# Side-chain substitutions in a minibinder against a bacterial DUF4160 domain-containing protein

Target sequence: MPQVFKIGSYWVYFWANENEPLEPIHVHVAQGAPSANATKIWITRAGKCYLSNNNSQIPPRVLRNIMAIIEARSAEVVAKWTSFFGEAHYFC

Starting binder sequence: MSKKKSSNLSKKEEDQIWDELYIFWKTALKEGAKAVKKAVIQVEKEKMPKLSPMARKYLREFRKYVEKNPDVTMEDIFNFNEDFIDRN

Folding the sequences together gives this model.
Amino acid sequence: MPQVFKIGSYWVYFWANENEPLEPIHVHVAQGAPSANATKIWITRAGKCYLSNNNSQIPPRVLRNIMAIIEARSAEVVAKWTSFFGEAHYFC
Amino acid sequence: MSKKKSSNLSKKEEDQIWDELYIFWKTALKEGAKAVKKAVIQVEKEKMPKLSPMARKYLREFRKYVEKNPDVTMEDIFNFNEDFIDRN
């Protein structure tokens, strides 16, 4: 499971087995250990975050700040995803 | 979760410090990291008299932090906010 980076107590990561078929580029966010049902965020073509779900139940104002940081570092996300899967497609 | 830290900050106060991080982030994106210090000073001037003791403590500590760390990132401020909540 590739970890992209950490934001305080939260991990930002993606699963190695989420490519059947290859999904649009996305990350999960969880506090502490990774979870099968963690918050899911699509990374858009413009480098923005589009929230798919907040299953980790991250407080909304905390989540907004996490998404802002991910957007600022979206190039790292795209680079790690593309290095791992060989390509990237975008939800929007 | 630490009862001591959570019981001393209201949900409204926690929401406020996270709202302020977002504002400071937007300031840094638009005007550069050095503008964050100026924005903090302005918020102190405008809001300090009407803030709870805990909210005042947050702003004073945050101001000192950015004064000592002029190249502070959003990740640094996020960590600062989590540490503040945990110890208060």

All structures and binding effects described here were predicted by a model, and experiments might show something different.

## The nonpolar patch around target Ile7 and Ile69

The first variant, F78Y, was predicted to be highly unfavorable for binding compared with the starting design, which remained the template (the best design so far). Binder Phe78, on helix 4, had nestled between Ile7, Gly8 and Tyr10 of the target's strands and loop and Val62, Asn65, Ile66 and Ile69 of its helix. With tyrosine there, no reliable complex could be modelled. Tyrosine adds only a hydroxyl group, so this largely nonpolar site probably lacked either the room or a hydrogen-bonding partner for it.

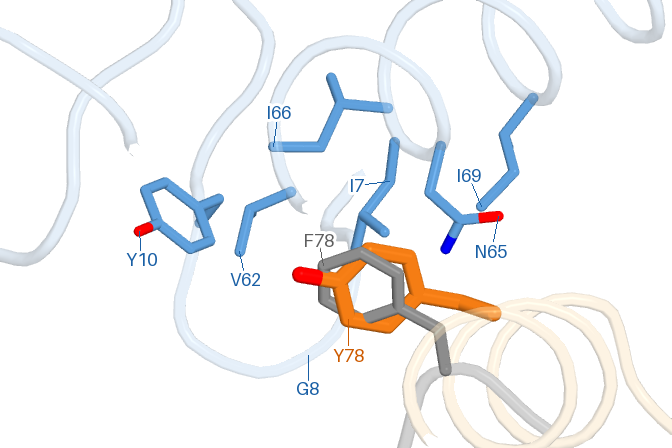
F78Y, with the old side chain in gray, the new one in orange, and target Ile7, Gly8, Tyr10, Val62, Asn65, Ile66 and Ile69 in blue. Each close-up shows one of several predicted models, with close polar atoms joined by dashes; some don't hold up in repeat predictions, and the text doesn't count them.

Grafting L21I/E75D onto the template greatly loosened its predicted grip, and the pair was dropped. Binder Leu21 had rested on target Asn65, while binder Glu75 had lain against target Ile69 and formed a salt bridge with Arg73. The variant could not be placed with confidence. Aspartate has a shorter reach than glutamate, and isoleucine branches close to the helix backbone, so either could have disturbed the fit.

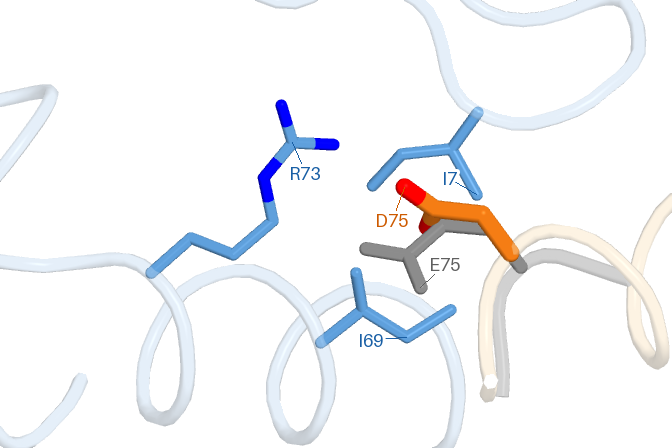
E75D near target Ile7, Ile69 and Arg73, with the variant superimposed on the template's pose.

Given L29K/E75I, the variant was expected to surpass the template in binding, and it became the new template. Binder Ile75 gave up the salt bridge with target Arg73 but reached target Ile7 as well as Ile69. Binder Lys29, replacing a leucine with no lasting contact, sat near the like charge of target Lys48. Elsewhere, binder Glu82 settled against target Gly8 and Ser9, and binder Trp18 lost its packing against target Asn65. Added nonpolar contact may explain the gain, but neither substitution was tested alone.

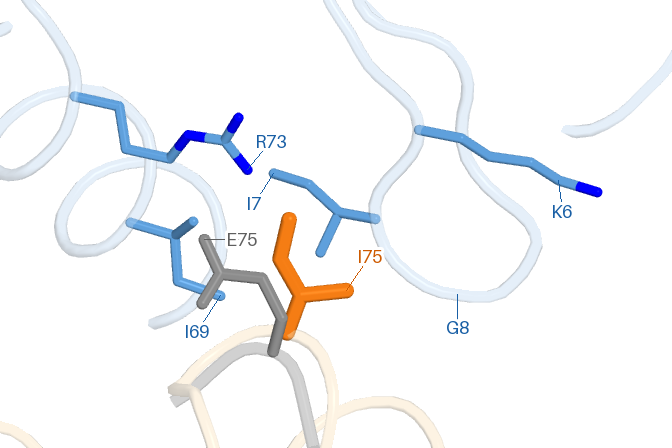
E75I beside target Lys6, Ile7, Gly8, Ile69 and Arg73.

## The target's arginines and its Gly8–Ser9 loop

Predicted affinity for the Y22A variant stayed about the same, and the template was retained. Binder Tyr22, on helix 1, had covered target Arg64, Asn65 and Ala68 and made a backbone hydrogen bond to Asn65. Alanine merely grazed Asn65. The ring evidently contributed less than its broad footprint suggested.

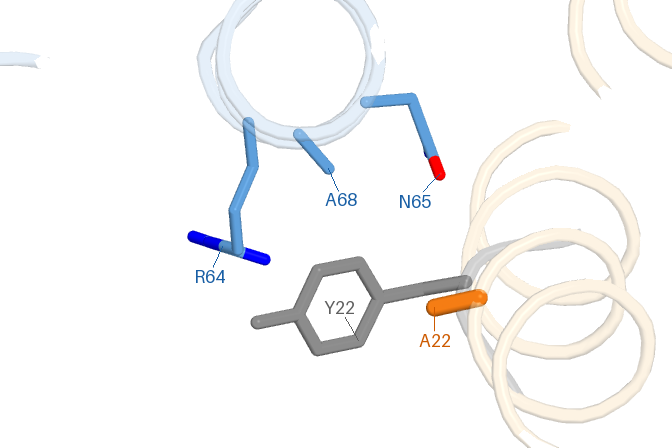
Y22A opposite target Arg64, Asn65 and Ala68.

With D19L in place, the binder was predicted to underperform the template by a wide margin, and the substitution was rejected. Binder Asp19 had formed salt bridges with target Arg61 and Arg64, whereas the leucine variant had no dependable bound arrangement. Leucine resembles aspartate in shape but carries no charge, which suggests that these arginines needed an acidic partner.

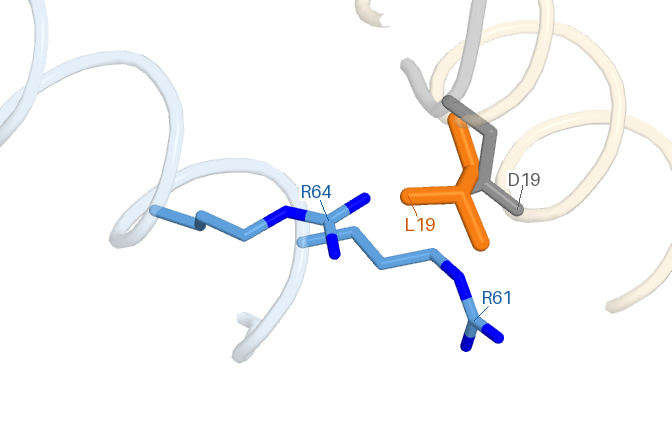
D19L near target Arg61 and Arg64, with the variant overlaid on the template's pose.

The sequence containing L21Y/I75K/E82H bound far more loosely in the model and was set aside. In the template, binder Leu21 had touched target Asn65, binder Ile75 had met target Ile7 and Ile69, and binder Glu82 had hydrogen-bonded to the side chain and backbone of target Ser9. No convincing complex emerged for the variant. A lysine near target Arg73 and a bulky ring at binder position 21 were both plausible liabilities, although their effects could not be separated from that of the histidine.

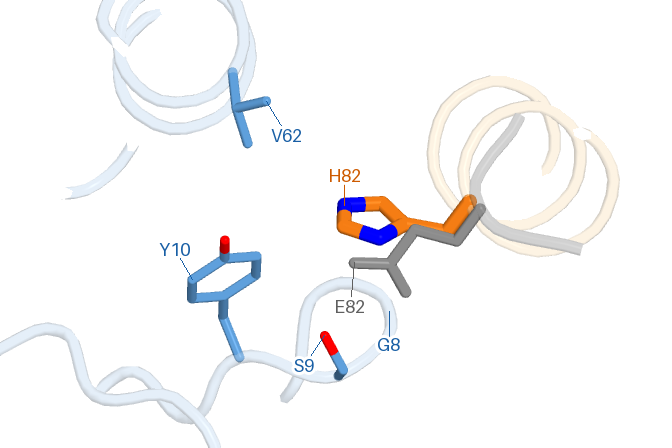
E82H near target Gly8, Ser9, Tyr10 and Val62, with the variant placed in the template's pose.

D19G/E82D was computed to be strongly unfavorable and was not carried forward. Binder Asp19 had paired with target Arg61 and Arg64, and binder Glu82 had lain along target Gly8 and Ser9, but the variant's position on the target was uncertain. Losing the charge at position 19 would be consistent with D19L. Glycine's flexibility within a helix, or the shorter acid at position 82, may have added to the cost.

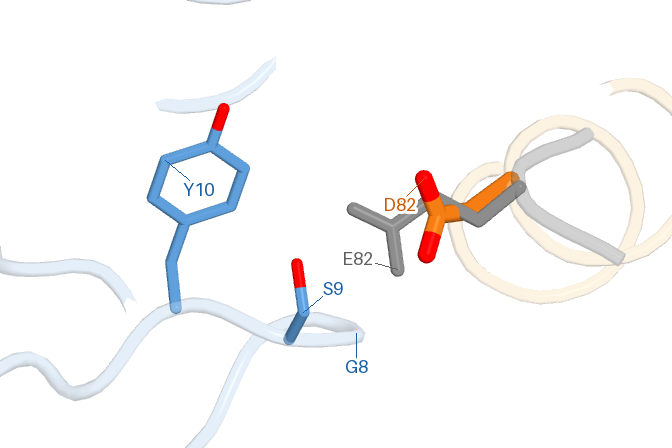
E82D near target Gly8, Ser9 and Tyr10, with the variant superimposed on the template's pose.

## The target helix and the margins of the interface

Introducing E20A/W25M/I75E improved the template's predicted grip, and all three substitutions were adopted. Binder Trp25 had lain over target Ala68 and Ala72, whereas the slimmer, flexible Met25 fitted against Asn65 and Ile69. Binder Glu75, the starting residue, regained its salt bridge with target Arg73 and left Ile7. Position 20 made no persistent contact before or after, although alanine generally favors a helix.

Other contacts shifted as well. Binder Lys29 formed a salt bridge with target Glu71 and binder Met74 reached target Ala72, while binder Trp18 and Tyr22 lost their backbone hydrogen bonds to target Asn65. Removing the large ring may have let the helices seat differently, but the gain belonged to the combination.

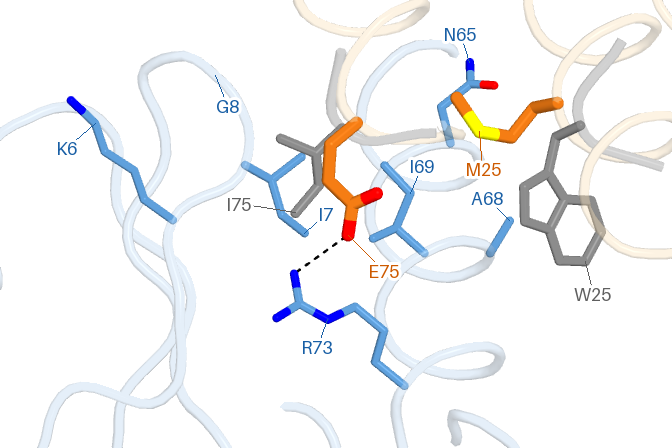
I75E and W25M among target Ile7, Asn65, Ala68, Ile69 and Arg73.

The L21H/K29T variant was expected to fall short of this new template, and it was discarded. Binder His21 kept leucine's contact with target Asn65 and added a hydrogen bond. Binder Thr29, however, lost lysine's salt bridge with target Glu71 and only brushed Ala72. On binder helix 4, Met74 drew away from target Ala68 and Glu75 from target Ile69. These losses apparently outweighed both the new hydrogen bond and the return of the backbone bonds to Asn65.

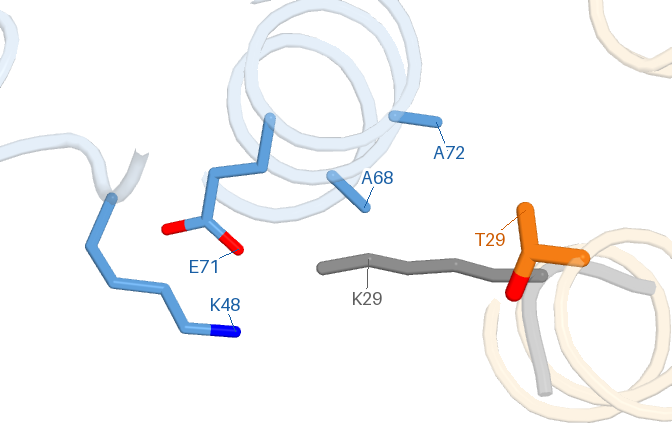
K29T beside target Lys48, Ala68, Glu71 and Ala72.

Computed affinity for E82P was essentially unchanged, so the template kept its glutamate. Proline gave up the contacts with target Gly8 and Ser9, hydrogen bonds included. Binder Leu21 also parted from target Asn65, and binder Lys29 from target Glu71, while binder Trp18 gained backbone hydrogen bonds to target Arg64 and Asn65. Either the loop contacts were worth little or the rearrangement compensated for them. This made position 82 a less likely cause of the earlier losses with E82H and E82D.

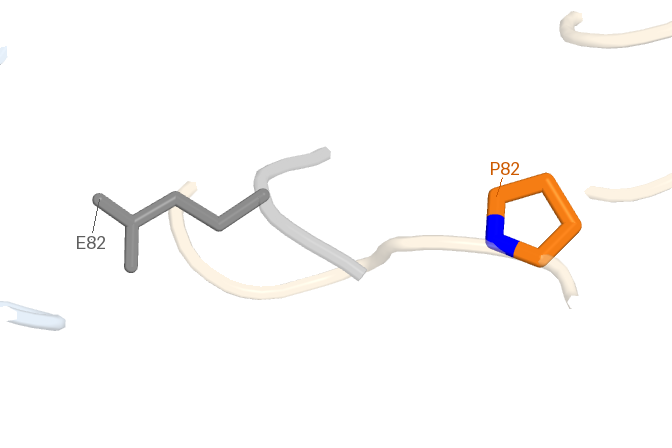
E82P, with the old binder overlaid on the new pose and no target residue close enough to draw.

Carrying D15Q/Y22Q/F78T, the binder greatly underperformed the template in predicted binding and was not retained. Binder Asp15 had formed a salt bridge with target Arg61, binder Tyr22 had leaned on target Arg64 and Asn65, and binder Phe78 had filled the nonpolar patch. The variant yielded no trustworthy complex. Since position 22 had tolerated alanine, the lost charge at 15 and the small, polar threonine at 78 were the likelier causes.

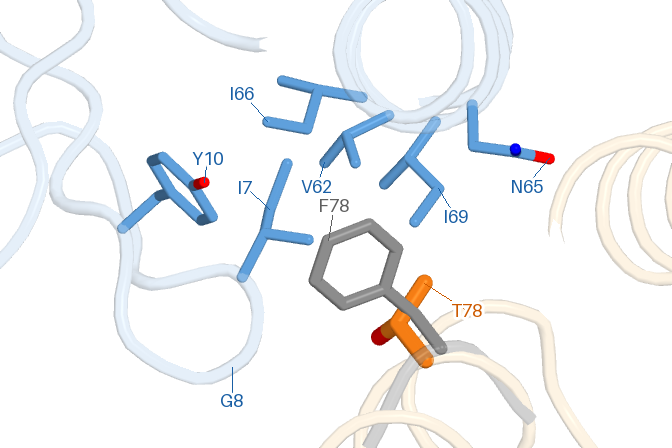
F78T near target Ile7, Tyr10, Val62, Ile66 and Ile69, with the variant set onto the template's pose.

The W18I/M74I sequence was modelled as binding much more loosely, leaving the template unchanged. Binder Trp18 had packed against target Arg61 and Val62, and binder Met74 against target Ala68, Ile69 and Ala72. The contacts of the isoleucines could not be assigned reliably. Isoleucine offers neither the flat face of tryptophan nor the reach of methionine, so either replacement might have spoiled the packing.

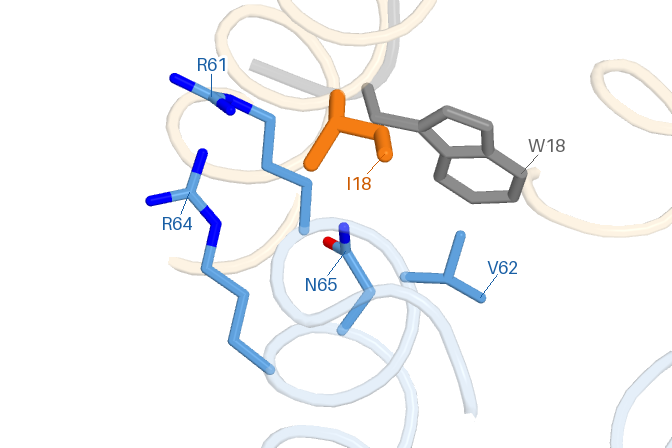
W18I near target Arg61, Val62, Arg64 and Asn65, with the variant overlaid on the template's pose.

## The surface around target Asn65 and outlying binder positions

L21G was predicted to be favorable, and this variant became the template. Binder Leu21 had pressed against target Asn65, which glycine scarcely reached. Binder Trp18 and Tyr22 recovered their backbone hydrogen bonds to that asparagine, and Trp18 packed against it again, although binder Lys29 lost its salt bridge with target Glu71. Glycine usually destabilizes a helix, but here the space it freed may have let Asn65 sit more comfortably against binder helix 1. That reading also fitted the poorer variants containing isoleucine, tyrosine or histidine at position 21, though each had other substitutions.

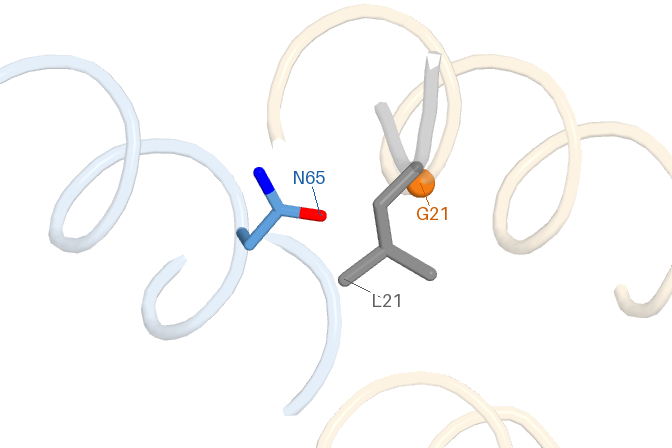
L21G opposite target Asn65.

Adding E44M to the template left its modelled grip about the same, and the substitution was not kept. Position 44 lay on binder helix 2, where neither glutamate nor methionine engaged the target consistently. The change in charge presumably had little to act on.

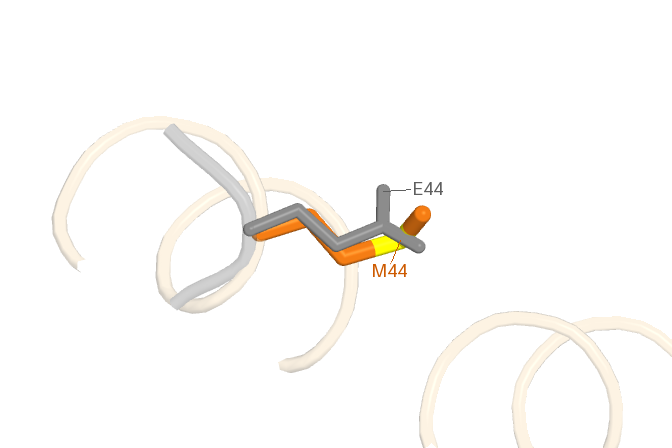
E44M, with no target residue near enough to be shown.

Given M1E/M25W, the variant was expected to fall far short of the template, and it was rejected. Binder position 1, in the terminal loop, had no stable target contact in either form. Binder Trp25 exchanged methionine's contacts with target Asn65 and Ile69 for contact with Ala68, which binder Met74 no longer reached. The rigid ring probably fitted poorly between the helices. This agreed with the earlier gain involving W25M, although an effect of Glu1 could not be excluded.

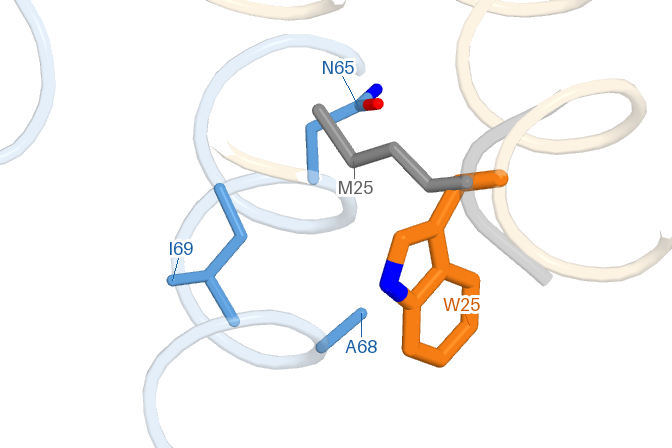
M25W beside target Asn65, Ala68 and Ile69.

Predicted affinity for K4D/M25V held roughly level, and the template stood. Binder position 4, also in the terminal loop, stayed clear of the target. Binder Val25 only skimmed target Asn65, Ala68 and Ile69, and binder Met74 again lost target Ala68. Methionine's closer packing therefore seemed dispensable, and the lost Met74 contact alone was unlikely to explain the tryptophan result.

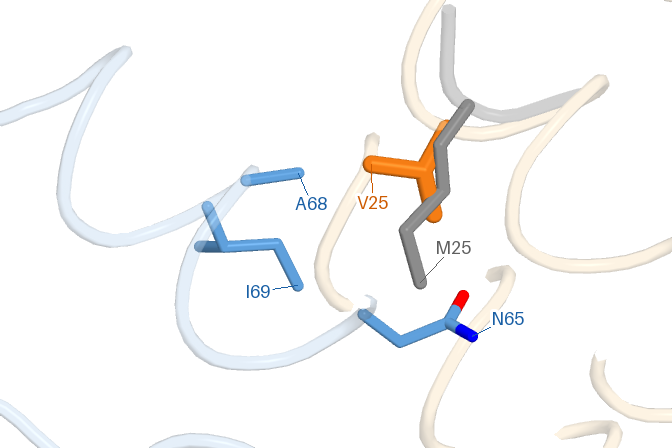
M25V beside target Asn65, Ala68 and Ile69.

## Packing along the target helix from Arg61 to Ile69

With F78V in place, the binder underperformed the template in the prediction, so phenylalanine stayed. Of the patch that binder Phe78 had spanned, valine reached only target Ile7, and binder Tyr22 also lost contact with target Ala68. Nonpolar character alone appeared insufficient. Together with the tyrosine and threonine variants, this suggested a need for a side chain large enough to bridge strand and helix, yet free of a polar group.

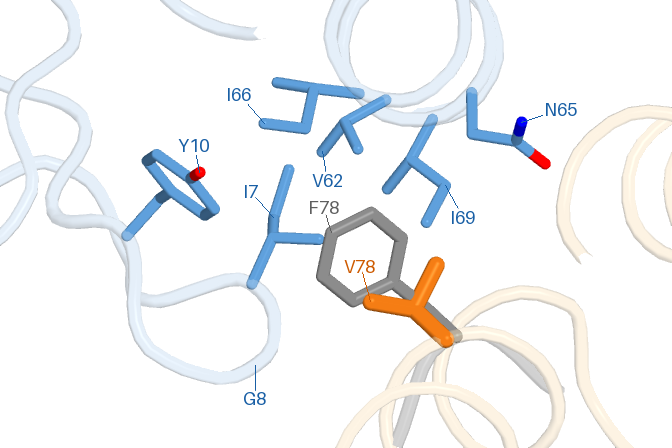
F78V among target Ile7, Gly8, Tyr10, Val62, Asn65, Ile66 and Ile69.

The sequence containing K4T/M25Y was predicted to bind more loosely and was passed over. Binder position 4 again made no lasting contact. Binder Tyr25 touched and hydrogen-bonded to target Asn65 but lost methionine's contact with Ile69, while binder Lys29 and Met74 both came away from target Ala72. As with tryptophan, an aromatic ring may have held neighboring residues off the target in a way that valine and methionine did not.

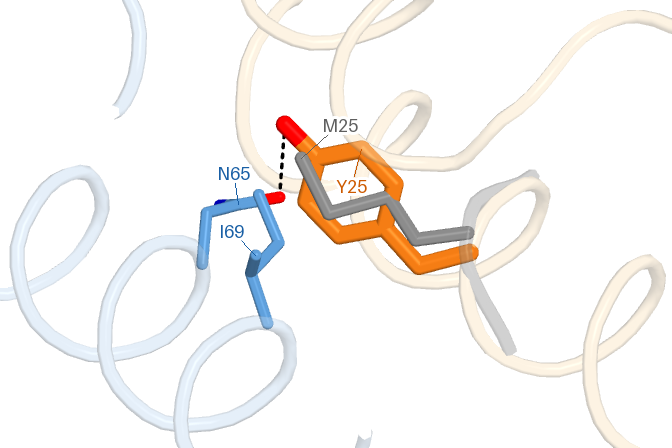
M25Y next to target Asn65 and Ile69.

M1Q/W18Y/E82K was computed to be unfavorable and did not replace the template. Binder position 1 remained out of contact. Binder Tyr18 preserved tryptophan's contacts with target Arg61 and Val62 and the backbone hydrogen bond to Asn65, but no longer packed against that asparagine. Binder Lys82 left target Gly8 and Ser9, binder Tyr22 lost its hold on target Asn65, and binder Phe78 slipped from target Gly8. Because E82P had been tolerated, the smaller ring at position 18 was a reasonable suspect, but the charge reversal at 82 could also have mattered.

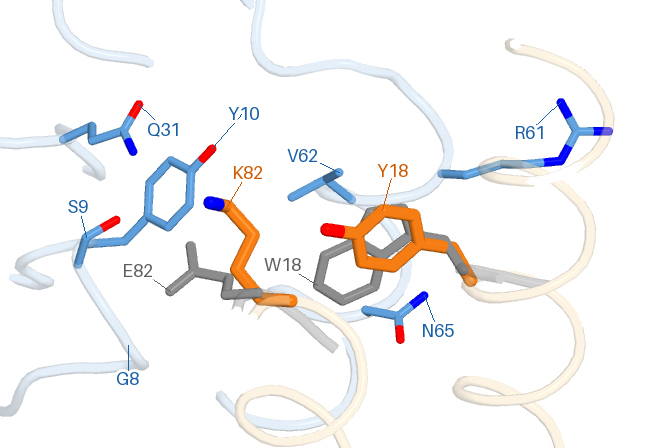
W18Y and E82K with target Gly8, Ser9, Tyr10, Gln31, Arg61, Val62 and Asn65.

## The interface as a whole

The best design overall was the template established by L21G. It differed from the start by E20A/L21G/W25M/L29K, position 75 having returned to glutamate, and it was predicted to bind far better, with a confidently modelled interface.

Final binder sequence: MSKKKSSNLSKKEEDQIWDAGYIFMKTAKKEGAKAVKKAVIQVEKEKMPKLSPMARKYLREFRKYVEKNPDVTMEDIFNFNEDFIDRN

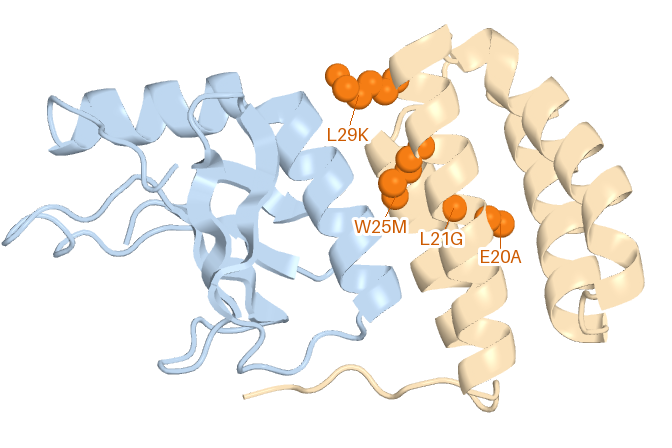
The final complex, with the target in pale blue, the binder in pale orange and side chains that differ from the start as orange spheres.

The predictions favored a binder with a nonpolar center flanked by acidic residues. The clearest preferences were for phenylalanine at binder position 78, spanning the target patch from Ile7 and Tyr10 to Ile66 and Ile69, and for aspartate at 19, facing target Arg61 and Arg64. Binder Asp15 and Trp18 near target Arg61, and binder Met74 against target Ala68, Ile69 and Ala72, also appeared worth keeping, although that evidence came from combined substitutions. Binder position 75 accommodated either glutamate, paired with target Arg73, or isoleucine, packed against target Ile7 and Ile69. Lysine at binder position 29 accompanied a gain but was never tested alone.

Opposite target Asn65, the predictions favored modest bulk, with glycine at binder position 21 and methionine or valine at 25. Binder positions 22, 44 and 82 each tolerated a drastic change. The changes to avoid, as judged by predicted binding, were removing the acid at 19, shrinking Phe78 or giving it a hydroxyl group, and, less certainly, replacing Trp18 or crowding positions 21 and 25 with aromatic rings.